# Fitting a nanobody to a methyltransferase-related protein

How does a binder grip a surface that mixes charged and nonpolar chemistry? On this methylated-DNA-protein-cysteine methyltransferase related protein from Gammaproteobacteria, helical glutamates and a lysine sit among a tryptophan and small alanines, with loops alongside. Covering nonpolar atoms can pay, but stripping water from polar ones is costly unless they find new partners.

Target sequence: MMASQEFTEKTWAVVASVPPGRVMAYGQVAKMAGFAGYARQVGAVLKAMPEETTLPWHRIVNASGGLSFPVGSEAYTRQRERLEREGVIFSANKIPKSLFWQPLF

Starting nanobody (VHH): QVQLVESGGGLVQPGGRLRLSCAASGFKISDYHVQWYRQSPGTERELVAAIYPSDDKTDYGDSVKGRFTISRDNAKTTVYLEMNSLKPEDTATYYCSAVRKASAYWGRGTQVTVSS

Computed backbone of the complex, before any changes:
């Protein structure tokens, strides 16, 4: 189930397009990369990126608006802090739909 | 340092043609996945065209398919977007991006206005 090189490269390009203060769901990233239904594989691509990446992986979240890490974990806190510095507002540990980004239209 | 610069935008009548350029300095654009995006005021950014680094495979948004062509020069220092049969709905700021591995670069954009 490993993603093709094409999928990986398109995933990087879609993630790079998400502006600060906005987020995108994993499933929407997959759809924009041309591979609807590949949300889990998007997650794998993001997890495999080096720590020093310049890509804004922190802007990719669950469709519910939640982060993929347990609330209270170090990873959750790091991602939330990066998003909050960019102006993202959380309500009950979830990001409101108004802050979700759609690069089409 | 490292830059992408779009050029070739302008005012054109419906049915006209334009050729946009995305020129890289400080890196070899031929090694990168290059995409053209466009955005009109009050709308979200739209993917227009893409060209892949290895085999120059291309991809297009449905609204531009058959009218626009993305290409790379022989030296692979510049990526072009040739736009034919332009329509008022093609009016937008056009941006290029270059992505390789976990690194991405964006241009500042060039304006295209299609109006009679």
């Amino acid at each position: 189930m490993m993603a093709s090189q094409e999928f990986t490269e398109k995933t990087w390009a879609v993630v790079a397009s998400v502006p600060p203060g906005r987020v995108m769901a994993y499933g929407q990233v997959a759809k924009m990369a041309g591979f609807a239904g590949y949300a889990r594989q998007v997650g794998a691509v993001l997890k495999a990126m080096p720590e020093e990446t310049t890509l804004p992986w922190h802007r990719i979240v669950n469709a519910s608006g939640g982060l993929s890490f347990p609330v209270g974990s170090e990873a959750y806190t790091r991602q939330r802090e990066r998003l909050e510095r960019e102006g993202v507002i959380f309500s009950a540990n979830k990001i409101p739909k108004s802050l979700f980004w759609q690069p089409l239209f | 340092q490292v830059q992408l610069v779009e050029s070739g935008g302008g005012l054109v009548q419906p049915g006209g043609r334009l050729r946009l350029s995305c020129a890289a300095s400080g890196f070899k654009i031929s090694d990168y996945h290059v995409q053209w995006y466009r955005q009109s005021p009050g709308t979200e950014r739209e993917l227009v065209a893409a060209i892949y680094p290895s085999d120059d495979k291309t991809d297009y948004g449905d609204s531009v398919k058959g009218r626009f062509t993305i290409s790379r020069d022989n030296a692979k220092t510049t990526v072009y977007l040739e736009m034919n049969s332009l329509k008022p709905e093609d009016t937008a700021t056009y941006y290029c991006s270059a992505v390789r591995k976990a690194s991405a670069y964006w241009g500042r954009g060039t304006q295209v206005t299609v109006s009679s």

Residues are numbered sequentially along each chain, not by an antibody scheme. All structures and outcomes here were computationally predicted, and none was tested experimentally. Each round made one substitution in the reference, the best design so far, and was judged against it.

## Round 1: Y52W

Y52W appeared detrimental to predicted binding. It enlarged an aromatic side chain in the binder's CDR2, but neither version had a reliable pose, so contacts could not explain the result. The starting sequence remained the reference.

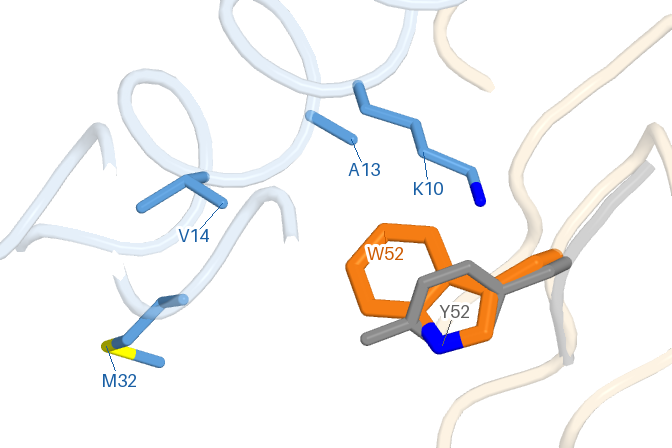
Y52W near target Lys10, Ala13, Val14 and Met32, with the old binder laid onto the new pose, the old side chain gray, the new one orange and target residues blue. Here and below, any dashes link polar atoms that lie close in one sampled model; the text follows the consensus of the predictions, so the two can differ.

## Round 2: R100D

With R100D engineered into the binder, the target was predicted to find it a tighter partner. A credible pose emerged, with CDR3's Asp100 lying against target Trp12. A short acidic side chain may have suited this spot better than a long basic one, although it formed no salt bridge with the target. This design became the reference.

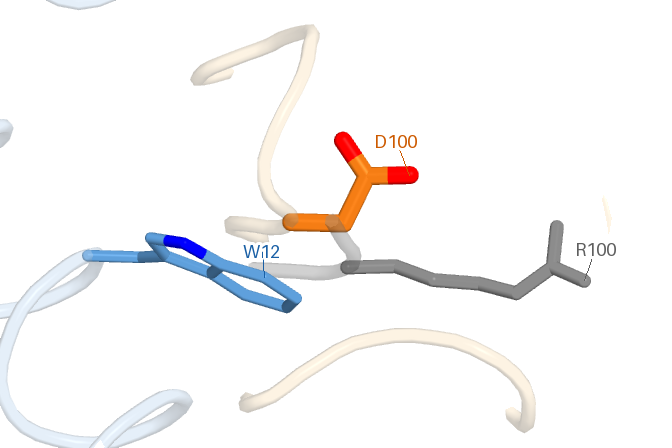
R100D beside target Trp12.

## Round 3: A102D

With A102D in place, predicted binding fell sharply. The backbone of Ala102 in CDR3 had hydrogen-bonded to target Thr53 and Thr54, including a backbone-to-backbone bond with the latter. Aspartate left the pose uncertain, perhaps because so close an approach could not accommodate a larger, charged group. Alanine stayed.

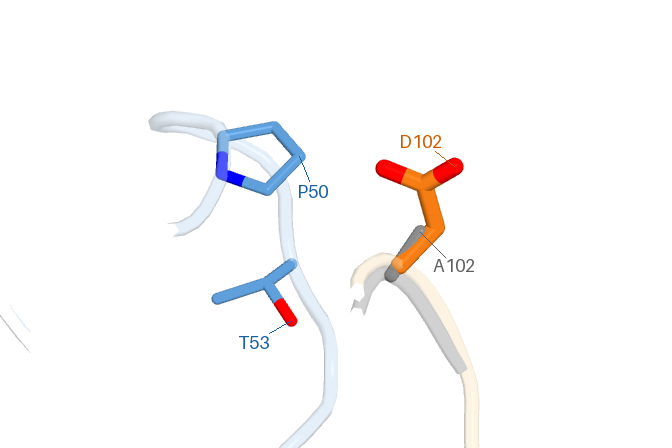
A102D near target Pro50 and Thr53.

## Round 4: S103P

S103P appeared highly detrimental to modelled binding and was discarded. Ser103 in CDR3 had only grazed target Thr53, Thr54 and Leu55, yet proline left no dependable pose. Proline restricts the backbone and lacks an amide hydrogen, so it may have distorted the stretch carrying the neighboring hydrogen bonds.

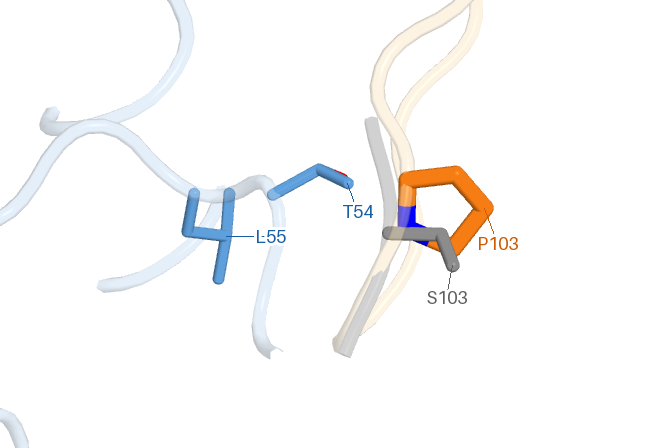
S103P beside target Thr54 and Leu55.

## Round 5: K101L

Given K101L, the binder was predicted to be a much looser partner. Lys101 in CDR3 had rested against target Trp12 and Pro50 while its backbone hydrogen-bonded to Thr53. With leucine, the binder could not be placed reliably. Lysine, which was kept, offers a flexible hydrocarbon stretch and a charged tip, and hydrophobicity alone seemed a poor replacement.

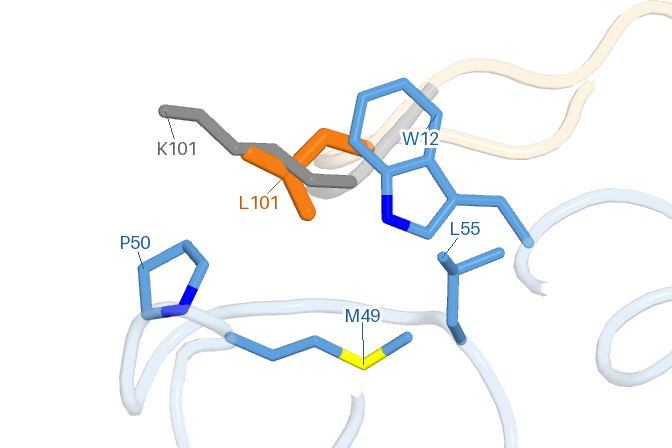
K101L among target Trp12, Met49, Pro50 and Leu55.

## Round 6: S54E

With S54E in place, computed binding fell. Ser54 in CDR2 had brushed target Gln5 and Glu9, whereas the glutamate variant had no trustworthy pose. Repulsion from target Glu9 was a plausible cause. The reference stood.

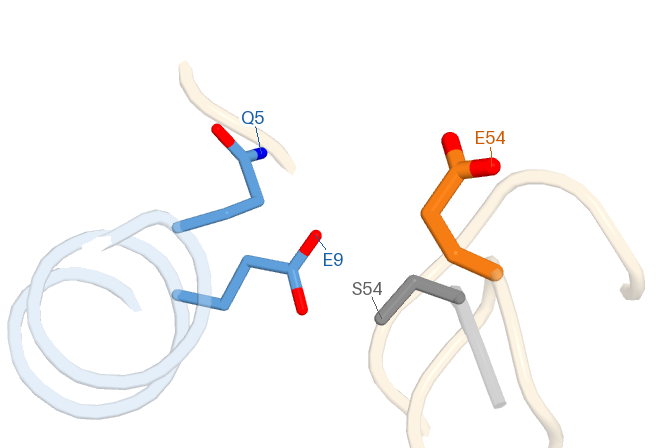
S54E near target Gln5 and Glu9.

## Round 7: D59E

D59E appeared inconsequential for predicted binding. Both acids at this CDR2 position formed a salt bridge with target Lys10, suggesting that the flexible lysine accommodated either length. Binder Gln35 gained contact with target Ala13, to no clear benefit, and Asp59 was retained.

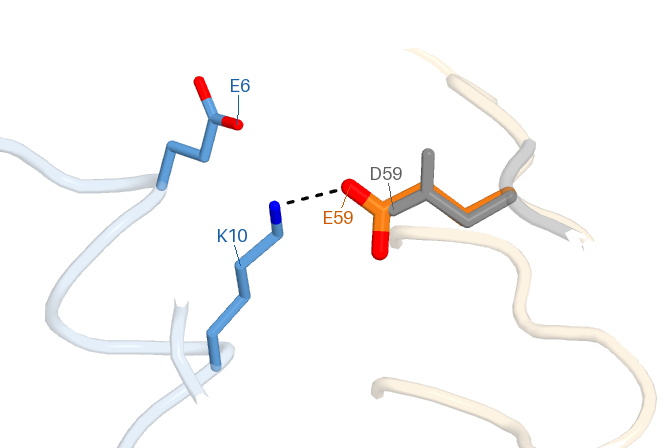
D59E near target Glu6 and Lys10.

## Round 8: D100G

A binder carrying D100G was expected to be a looser partner. Glycine removed the side chain that had leaned on target Trp12, and the pose became doubtful. Lost contact or a more mobile CDR3 could have been responsible. Asp100 stayed.

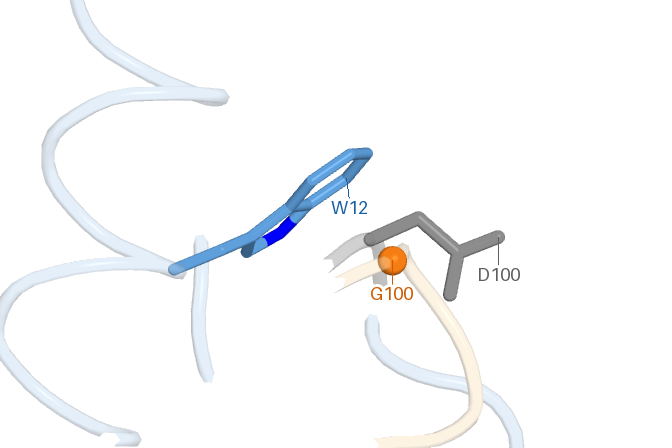
D100G beside target Trp12.

## Round 9: K101W

With K101W in place, predicted binding dropped. No convincing pose remained to replace the lysine's contacts with target Trp12, Pro50 and Thr53. Like leucine, tryptophan gave up the charge and slender shape, either of which may have mattered. It was not adopted.

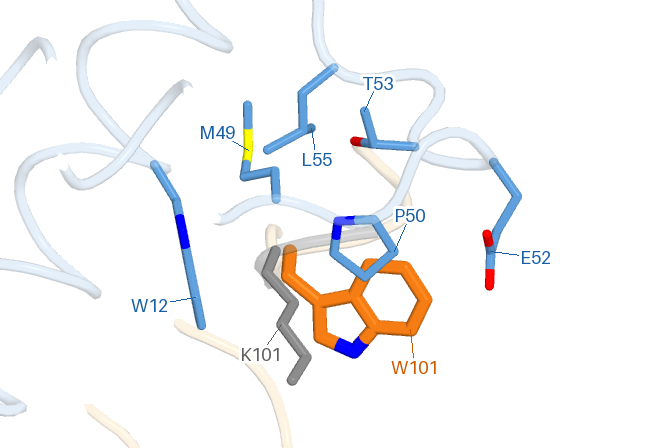
K101W among target Trp12, Met49, Pro50, Glu52, Thr53 and Leu55.

## Round 10: P53R

P53R appeared highly beneficial to predicted binding. Pro53 in CDR2 had simply rested on target Glu9. Arginine kept that contact, added a backbone hydrogen bond to Glu9 and reached target Trp12. The gain plausibly came from freeing a backbone amide and bringing a long, positive side chain to an acidic and aromatic patch.

Binder His33 also shifted from target Ala13 to Glu9, forming a hydrogen bond, and framework Glu44 replaced Glu46 against target Leu104. This became the reference.

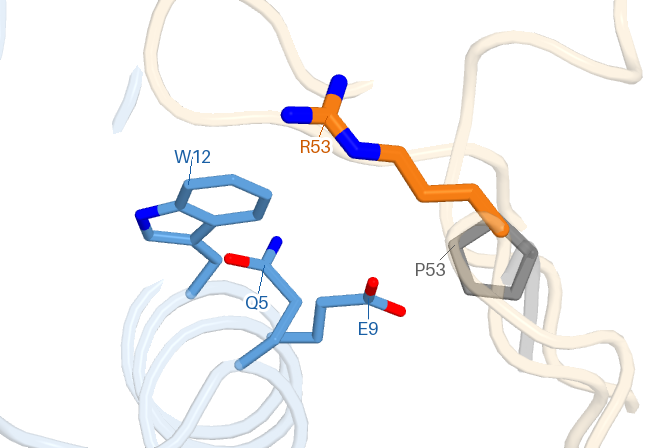
P53R near target Gln5, Glu9 and Trp12.

## Round 11: K101Y

With K101Y introduced, the target was predicted to find the binder a looser partner. Tyrosine preserved the packing on target Trp12 and Pro50 and the backbone bond to Thr53, so the contacts did not explain the decline. Lysine's charge or flexibility again seemed valuable, and it was kept.

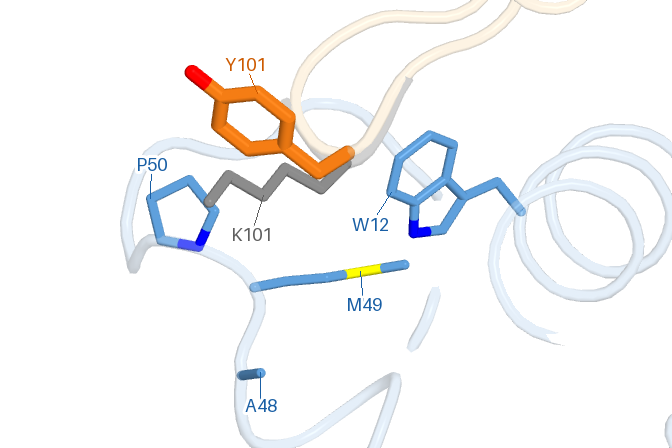
K101Y among target Trp12, Ala48, Met49 and Pro50.

## Round 12: D100E

With D100E in place, modelled binding fell. Glutamate still lay against target Trp12. Elsewhere, binder Glu44 gained a salt bridge with target Arg22 and yielded its place on target Leu104 to binder Glu46. These contacts offered no clear explanation, but charge alone seemed insufficient at position 100. The shorter aspartate stayed.

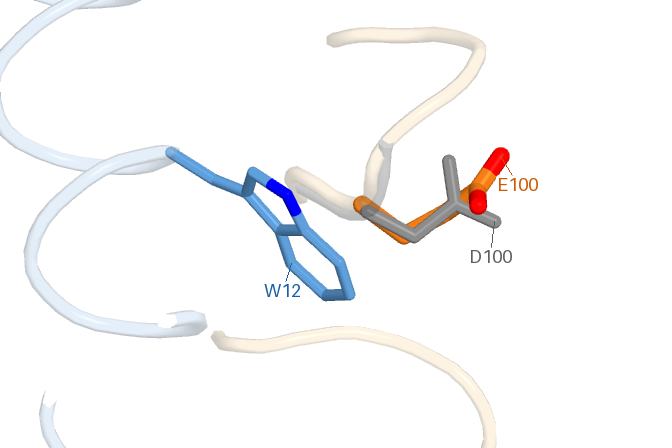
D100E beside target Trp12.

## Round 13: H33V

H33V appeared beneficial to computed binding. In CDR1, valine gave up histidine's hydrogen bond to target Glu9 but still packed against that residue. In the framework, Tyr37 reached target Ser17, Glu44 paired with target Arg22, and Glu46 displaced Glu44 on target Leu104. Binder Tyr52 lost contact with target Glu6, as did binder Val99 with target Ala13.

The smaller side chain may have let the surfaces settle together better, outweighing the lost bond. It was carried forward.

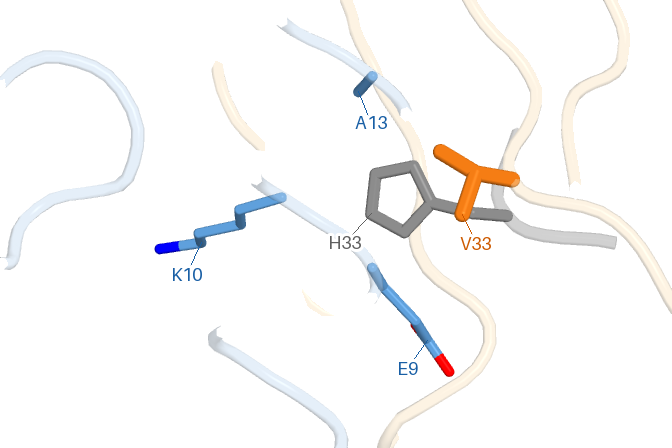
H33V near target Glu9, Lys10 and Ala13.

## Round 14: A104L

Built with A104L, the binder was predicted to be a tighter partner. This CDR3 position kept its backbone hydrogen bond to target Thr54, and the longer side chain now reached target Ala16. Covering that nonpolar spot probably outweighed the lost contact between binder Asp62 and target Phe105. The variant became the reference.

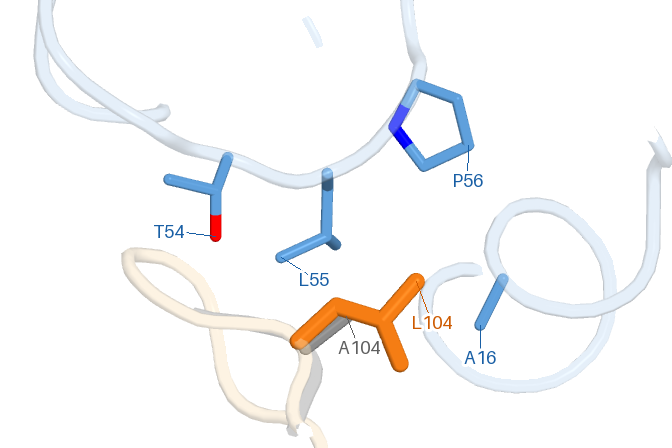
A104L among target Ala16, Thr54, Leu55 and Pro56.

## Round 15: D100I

With D100I in place, predicted binding fell steeply. Unlike aspartate on target Trp12, isoleucine made no persistent contact. Binder Ala102 gained contacts with target Trp12 and Met49, and binder Tyr37 bonded to the backbone of target Ala16. However, framework Glu44 lost its hydrogen bond to target Trp101, Glu46 left target Leu104, and Leu47 lost its backbone bond to that same leucine.

Such distant changes suggested that position 100 helped set the whole binder's orientation. The substitution was dropped.

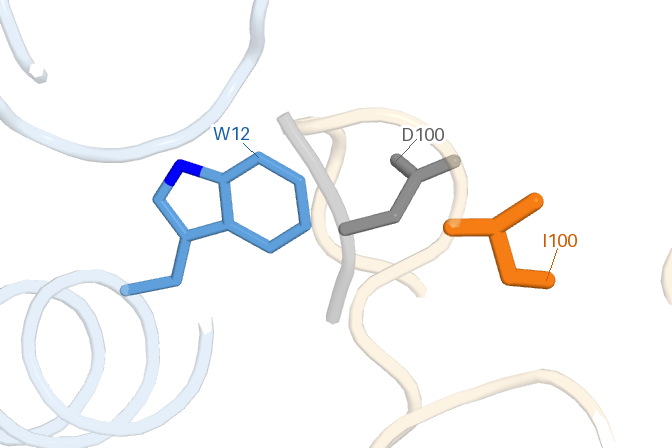
D100I near target Trp12.

## Round 16: S103N

S103N appeared to make little difference to predicted binding. Asparagine skimmed target Thr54 and Leu55 much as serine had, though it missed Thr53. Together with the proline result, this suggested that backbone freedom mattered more here than side-chain contact. Serine remained.

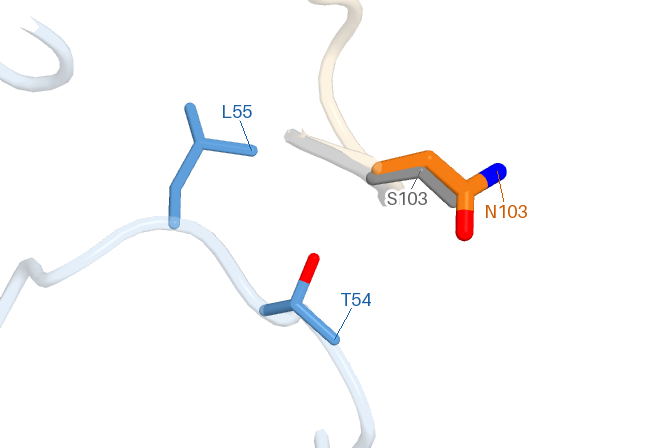
S103N beside target Thr54 and Leu55.

## Round 17: D100R

With the original arginine restored by D100R, the binder was predicted to be a far looser partner. Arginine made only glancing contact with target Trp12, where aspartate had packed, and binder Leu47 lost its backbone bond to target Leu104. Size and charge both changed, so neither alone could be blamed. Asp100 was retained.

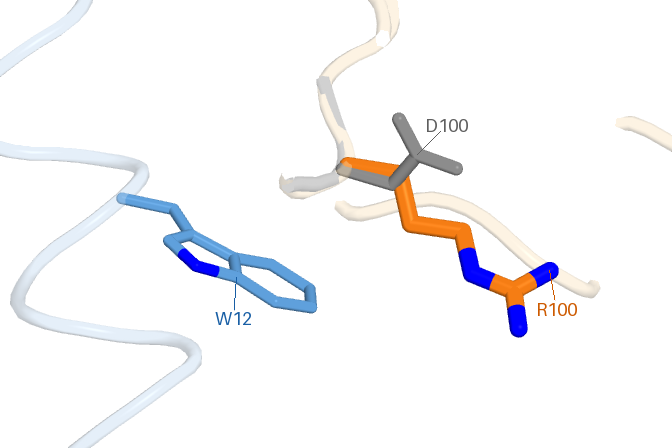
D100R near target Trp12.

## The resulting design

The best design combined R100D+P53R+H33V+A104L. It was predicted to bind far better than the start, with a confidently modelled interface.

Final sequence: QVQLVESGGGLVQPGGRLRLSCAASGFKISDYVVQWYRQSPGTERELVAAIYRSDDKTDYGDSVKGRFTISRDNAKTTVYLEMNSLKPEDTATYYCSAVDKASLYWGRGTQVTVSS

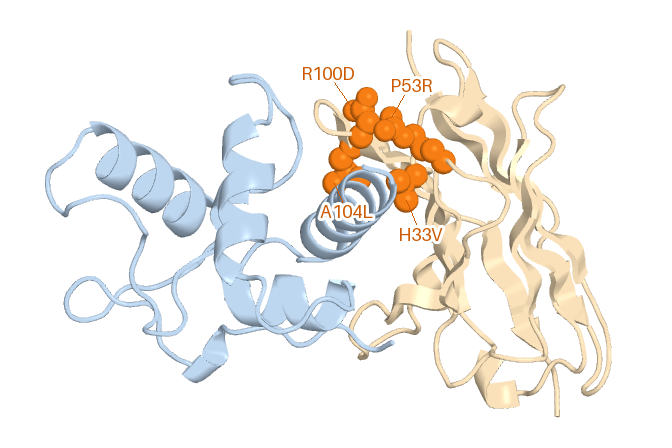
The final complex, with the target pale blue, the binder pale orange and side chains that differ from the start as orange spheres.

## What this target wants from a binder

Along the target's helical face, the predictions favored arginine at binder position 53, which in the final model both packed on Trp12 and formed a salt bridge with Glu9. They also favored a compact valine at 33 against target Glu9, and accepted either acid at 59 opposite target Lys10.

In CDR3, they favored a short acid at 100 and a flexible lysine at 101, both against target Trp12. Small Ala102 and hydrophobic Leu104 carried backbone bonds to the target's Thr53–Thr54 loop, with binder Leu104 and Val99 covering target Ala16. The framework completed the modelled interface, with Glu44 engaging target Arg22 and Trp101, and Glu46 and Leu47 meeting the target's Leu104–Phe105 tail, though these positions were never varied.

In the binder, the predictions argued against glycine, glutamate, isoleucine or arginine at 100, leucine or the tested aromatics at 101, aspartate at 102, proline at 103 and glutamate at 54. Tryptophan at 52 was also disfavored, though judged without a reliable pose.